The target is a cupin type-2 domain-containing protein from Pseudomonadota.

Target sequence: MAESLSKSTASAGDAATDASPTKFSHVRPQDTAFVDQGLRDFFLYRDLGIAEATGGKLLVQLVKANQPPEQGTGWHRHEAQFHVVLMLKGWARFMYEDKETLVATGDCVHQRPGITHFLFDYSPDMEYLEIVGPADFGTVGVEGPCAVPAVTPWPADRDAA

Starting binder: NPNPYYSREEQMFIALQRALRKYLKAMKKAEKSKDGKKRERLEDKAWAQFMKRILQIFERYLQ

A model of the two together, with the target as the first chain:
């Protein structure tokens, strides 16, 4: 068990008066690591401390490719009130209902509440920032409205590198 | 945003897109530094500003 740092003083007089009790948080890249314990085993996830700092109002995490796309996420929906994907590197191909959408570096996608979707293809360098509210949203697998397109094979030399 | 034509969620989405664009531009500038230590500091600064903007957007639009 790690030593707890509960000695940090939240400090007197800083309590929010009427809004949600948010706290200052500064998570640098070296303060955390990408881990394989998130929703999808073919991605790595890096928690940025915002769920704890906001008392569960927002989850903000980085998501990056770990393994090549095989089956993808499957058709699913999230029980979330707000969900945004900000593509930082690479690209991903999604089905949103019956429409294919290429999400490339610099794109932002608002995944409206309840939209049925399928992330089925992505680049080896894909990395996006995911922002979801509330942080404990649910995910439900569903049947999709159509087949999904073929994936893009990753370069063969990835295993050698 | 004093643009009542957009819903609150749309206004927040527009602000997030702008923040992402600023972050990517700052990262491209950092890539031009030949000093790896300086480049890393610039990348850290760009990231910190990006996260700060994201949190400010959420405090503004998701109260």

All structures and binding verdicts here come from computation, not measurement.

## Design 1

Binder E59, on helix 2, grazes target T22. What does E59N do to predicted binding?

Result: It severely impairs it, and the model cannot place the binder reliably. Losing the negative charge or reach may matter, though so faint a contact hardly explains the drop.

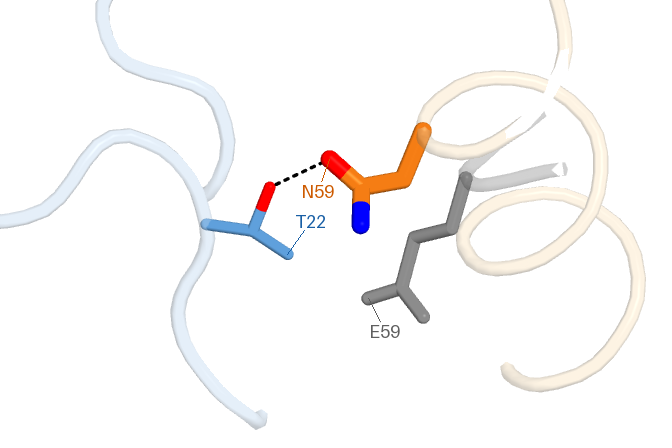
E59N near target T22, with old side chains gray, new ones orange and target residues blue. Throughout, dashed lines are the polar contacts of just the one model drawn; the text goes by what most predictions agree on, which may be fewer bonds.

## Design 2

Binder F13 rests on target C108, V109 and H110, L16 on V84, and W47 on P29, L48 and L62. Is F13L/L16I/W47M predicted to outperform the starting binder?

Result: No, it underperforms badly, with no dependable pose. Removing two aromatic side chains probably strips away nonpolar contact, but no single swap can be blamed.

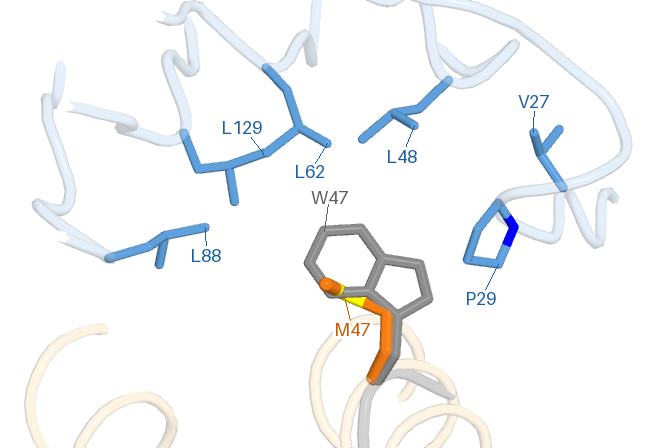
W47M, overlaid on the earlier pose, near target P29, L48 and L62.

## Design 3

The swaps are F13V, L20Y and L62V. Binder F13 covers target C108 through H110, L20 meets L86, G106 and C108, and L62 brushes L58. Where does this design stand in predicted binding?

Result: Behind the starting binder, and its placement is uncertain. Two smaller side chains and a hydroxyl in a nonpolar patch could each contribute.

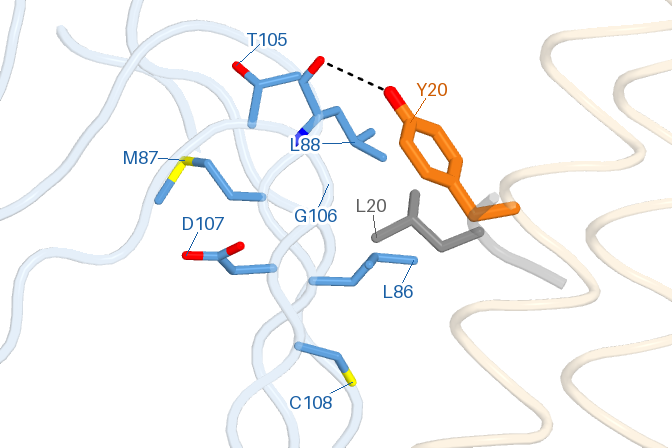
L20Y near target L86, G106 and C108.

## Design 4

Binder L20, on helix 1, lies against target L86, G106 and C108. Is L20F a predicted gain in affinity?

Result: Yes, and it becomes the best design so far. F20 keeps those partners and adds target L88, suggesting that the larger ring fills this nonpolar patch better. The gain comes despite binder L24 losing target T105 and binder F50 losing L88.

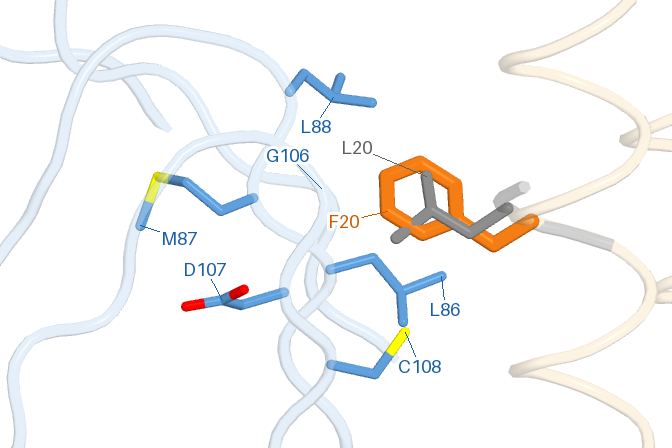
L20F near target L86, L88, G106 and C108.

## Design 5

Binder P2 sits in a loop without lasting target contact. How does P2N affect predicted binding?

Result: It leaves it about unchanged and is not kept. N2 also stays off the target. Binder E9 picks up target P113 and binder L24 picks up G106, without evident benefit.

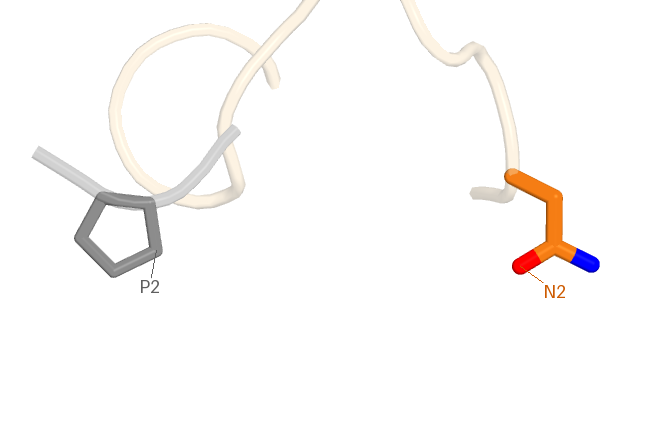
P2N, with the old binder overlaid on the new pose and no target residue close enough to draw.

## Design 6

Binder Y5 has no steady partner, E9 touches target F82, and L55 touches target I50. Does Y5N/E9N/L55M outperform the best design so far in predicted binding?

Result: Yes, and all three swaps carry forward. N9 keeps F82 and hydrogen-bonds to the target's Q81 backbone, while flexible M55 reaches target T22 as well as I50. N5 stays clear. Either new contact could explain the gain.

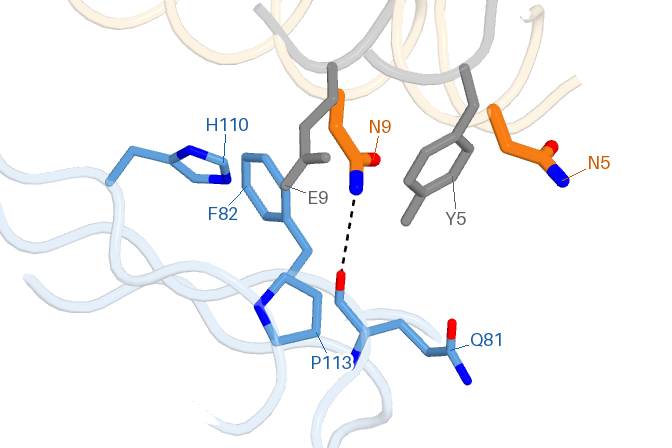
E9N and Y5N, with target Q81, F82, H110 and P113.

## Design 7

Binder F20 nestles among target L86, L88, G106 and C108. Where does F20Y stand in predicted binding?

Result: Far behind the best design so far. Y20 keeps all four partners and even hydrogen-bonds to the target's M87 backbone, so the contacts do not explain the loss. Burying the hydroxyl may cost more than that bond repays.

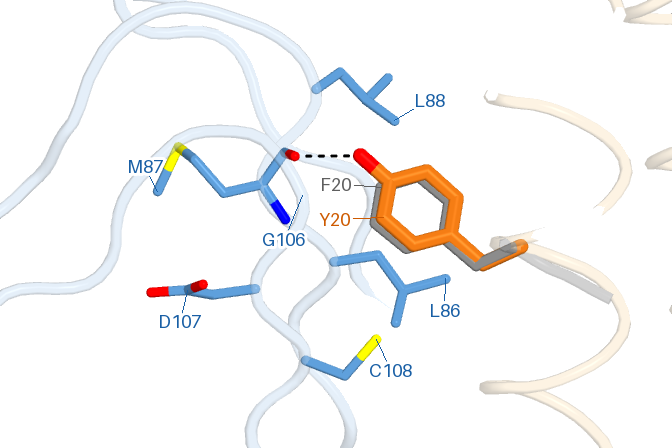
F20Y near target L86, M87, L88 and C108.

## Design 8

Binder N9 bonds to target Q81, F13 covers V84 and C108 through H110, and F20 occupies the L86/L88 patch. Is N9W/F13H/F20V expected to raise affinity?

Result: No, predicted affinity falls steeply, and the binder shifts. W9 touches target F82 and H110 but loses the hydrogen bond. H13 keeps only C108, bonding to its backbone, and V20 keeps only L86 and G106. Thinner nonpolar coverage is a likely cause.

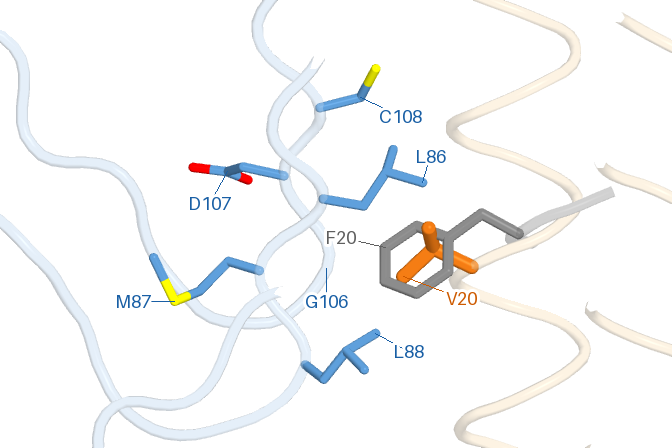
F20V near target L86, L88, G106 and C108.

## Design 9

Binder F58 contacts target I50, L58, V60 and I131, while Q63 skims K57. What do F58E and Q63Y do to predicted binding?

Result: They impair it. E58 hydrogen-bonds to target T22 and touches T54 and L58, but gives up the other three nonpolar partners. Y63 still only skims K57, which binder L62 loses. A carboxylate probably substitutes poorly for the ring here.

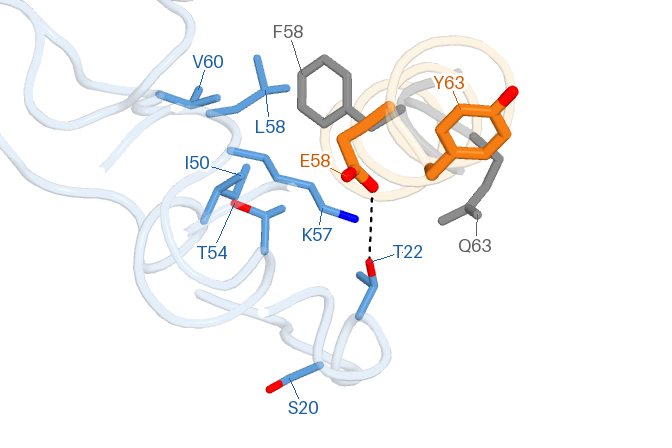
F58E and Q63Y near target T22, I50, K57 and L58.

## Design 10

Binder N9 bonds to target Q81, F13 covers V84 and C108 through H110, and M51 grazes L48 and L129. Is N9S/F13L/M51I predicted to beat the best design so far?

Result: No, it does far worse, with no trustworthy pose. Serine may be too short for the backbone bond, and leucine too small to replace the ring.

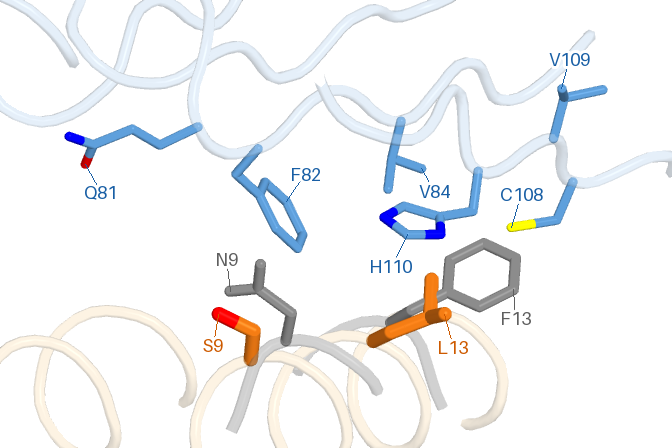
F13L and N9S near target Q81, F82, C108 and H110.

## Design 11

The swaps are N9D, Q17A and M55K. Binder N9 bonds to target Q81, Q17 touches C108, and M55 meets T22 and I50. Where does this design stand in predicted binding?

Result: Far behind the best design so far, and not reliably placed. Aspartate lacks asparagine's hydrogen-bond donor, alanine offers less surface, and lysine brings charge toward target I50. Any of these might hurt.

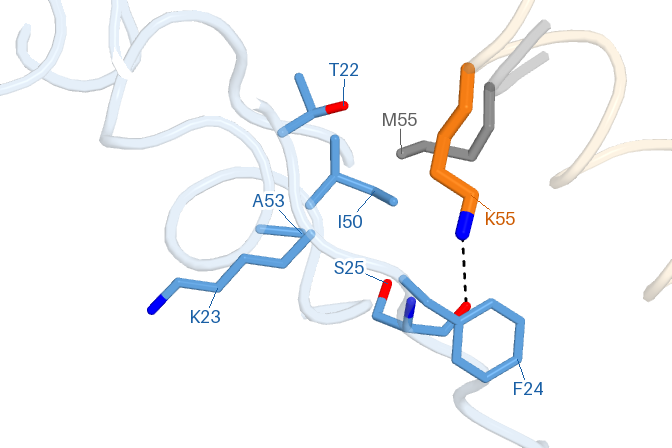
M55K near target T22, K23 and I50.

## Design 12

Binder F20 fills the target's L86/L88 patch, and binder F50 leans on L129. Is F20M/F50V a predicted gain in affinity?

Result: No, it is a large loss, and no convincing pose emerges. Both replacements are nonpolar, which suggests that size or shape matters at one or both positions.

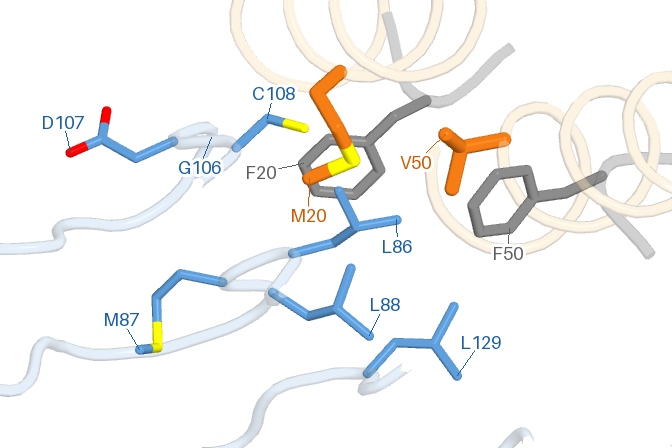
F20M and F50V near target L86, L88 and L129.

## Design 13

Binder F50 touches target L129, E59 now hydrogen-bonds to T22, and L62 meets K57 and L58. How do F50D, E59D and L62I affect predicted binding?

Result: They weaken it greatly, leaving the pose unresolved. A charge beside nonpolar target L129 is a plausible cause, though the swaps are not separated.

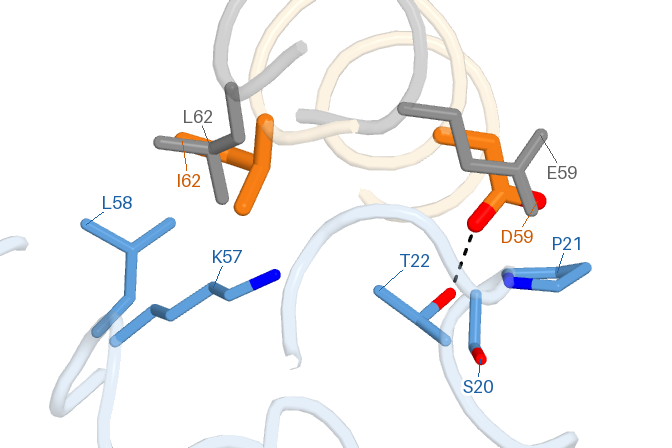
L62I and E59D near target T22, K57 and L58.

## Design 14

Binder F20 sits against target L86, L88, G106 and C108, and binder F50 against L129. Does F20M/F50A outperform the best design so far in predicted binding?

Result: No, it falls far short, without a credible pose. As in design 12, losing both rings may leave gaps at the interface or within the binder.

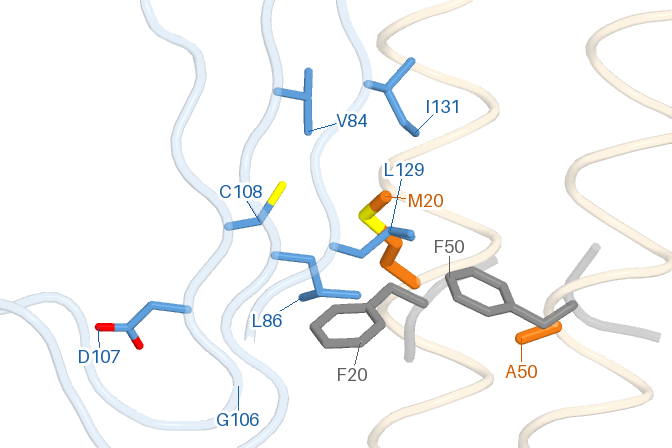
F20M and F50A near target L86, C108 and L129.

## Design 15

Binder L24 lightly touches target G106. Where does L24E stand in predicted binding?

Result: Far behind the best design so far, with no settled pose. The slight contact does not explain this. Glutamate may bury a charge at the edge of the nonpolar patch or disturb the binder's own packing.

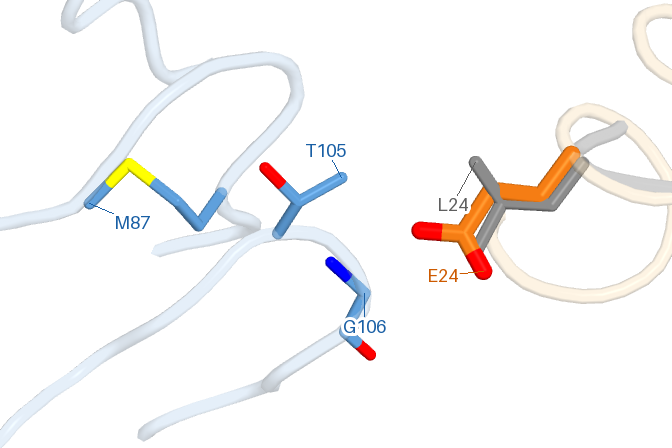
L24E, overlaid on the earlier pose, near target M87, T105 and G106.

## Design 16

Binder L16 contacts target F82 and I131, F50 rests on L129, and I54 just reaches L129. Is L16I/F50L/I54Y expected to improve affinity?

Result: No, predicted affinity drops. I16 adds target L86, and Y54 meets L86, L129 and I131, but L50 loses steady contact. The added contacts apparently cannot offset losing the F50 ring or introducing a hydroxyl among nonpolar residues.

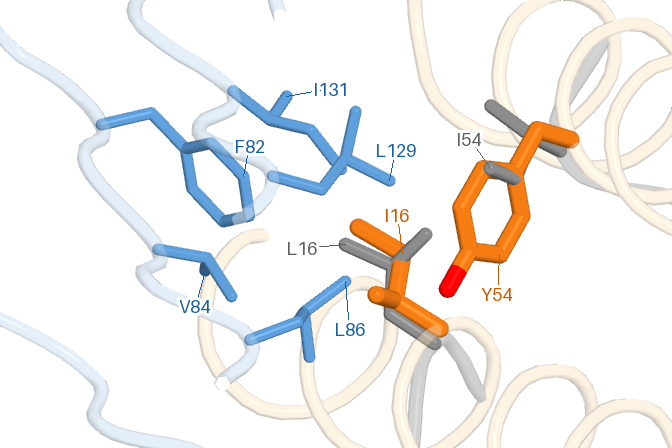
L16I and I54Y near target F82, L86, L129 and I131.

## Design 17

Binder I54 grazes target L129, and binder E59 hydrogen-bonds to T22. What do I54L and E59D do to predicted binding?

Result: They enhance it, giving a new best design so far. D59 keeps the bond and settles against target P21 and T22, while binder L62 gains target T54. L54 still only grazes L129. The shorter acid may fit this loop more snugly, or leucine may suit the helix better. E59D also appears in design 13, whose loss therefore more likely stems from its other swaps.

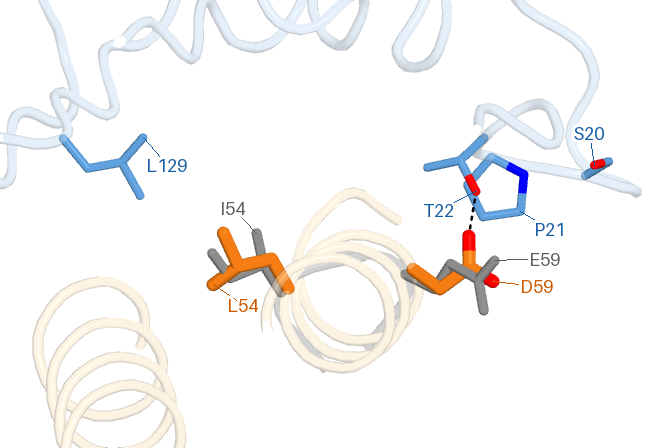
E59D and I54L near target P21, T22 and L129.

## Design 18

Binder F13 spans target V84, C108, V109 and H110, and binder D59 holds P21 and T22. Is F13I/D59E predicted to outperform the best design so far?

Result: No, it underperforms. I13 touches only target F82 and H110, E59 makes only glancing contact with T22, and binder F20 loses C108. Looser contact on either helix could be responsible.

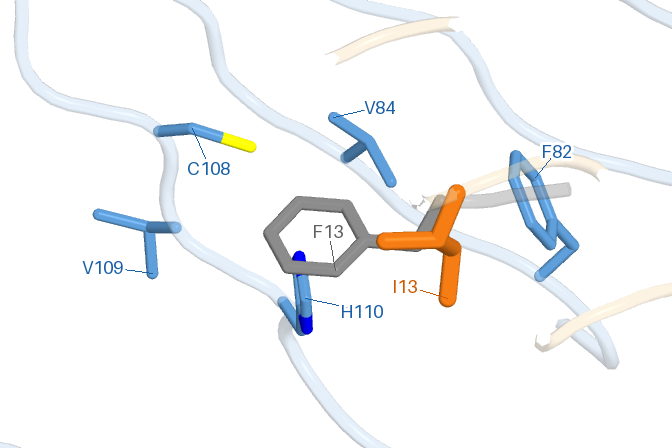
F13I near target F82, V84, C108 and H110.

## Design 19

Binder Q17 lies against target C108. Where does Q17W stand in predicted binding?

Result: Far behind the best design so far. W17 still touches only C108. Binder M51 gains target L48, but binder F13 loses V109 and binder L16 loses V84. The bulky ring may push helix 1 away from its partners.

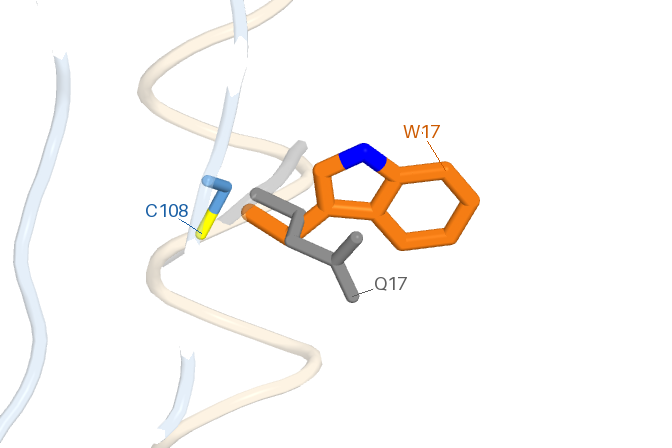
Q17W beside target C108.

## The final design

Design 17 is the best overall and is predicted to bind far better than the start, with a confidently modelled interface. It carries Y5N, E9N, L20F, I54L, L55M and E59D.

Final binder: NPNPNYSRNEQMFIALQRAFRKYLKAMKKAEKSKDGKKRERLEDKAWAQFMKRLMQIFDRYLQ

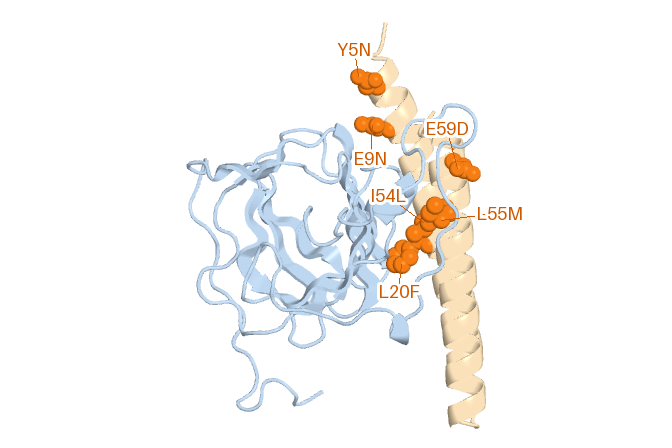
The final complex, with the target pale blue, the binder pale orange and side chains that differ from the start as orange spheres.

## What does this target want from a binder?

The predictions favor two helices covering the target's largely nonpolar strands. On binder helix 1, the clearest preference is phenylalanine at 20, against target L86, L88, G106 and C108. Binder F13 spans target V84 and C108 through H110, and every design replacing it fares worse, although always with other swaps. Binder M12 and L16 cover target F82, with L16 also reaching V84 and I131.

On helix 2, the favored design keeps binder W47 against target L48 and L62, F50 against L129, and F58 against I50, L58, V60 and I131. Binder M55 and L62 extend that coverage to target T22 and K57, respectively.

Short polar side chains appear to suit the ends of the interface: binder N9 bonds to the target's Q81 backbone, and binder D59 to T22. Both arrive with other swaps, so their individual value is uncertain.

The predictions disfavor tyrosine at binder position 20, tryptophan at 17, glutamate at 24 and asparagine at 59. Combined swaps also argue against shrinking the aromatic residues or putting charges at 50 and 58. An extra hydrogen bond or contact does not by itself ensure better predicted binding.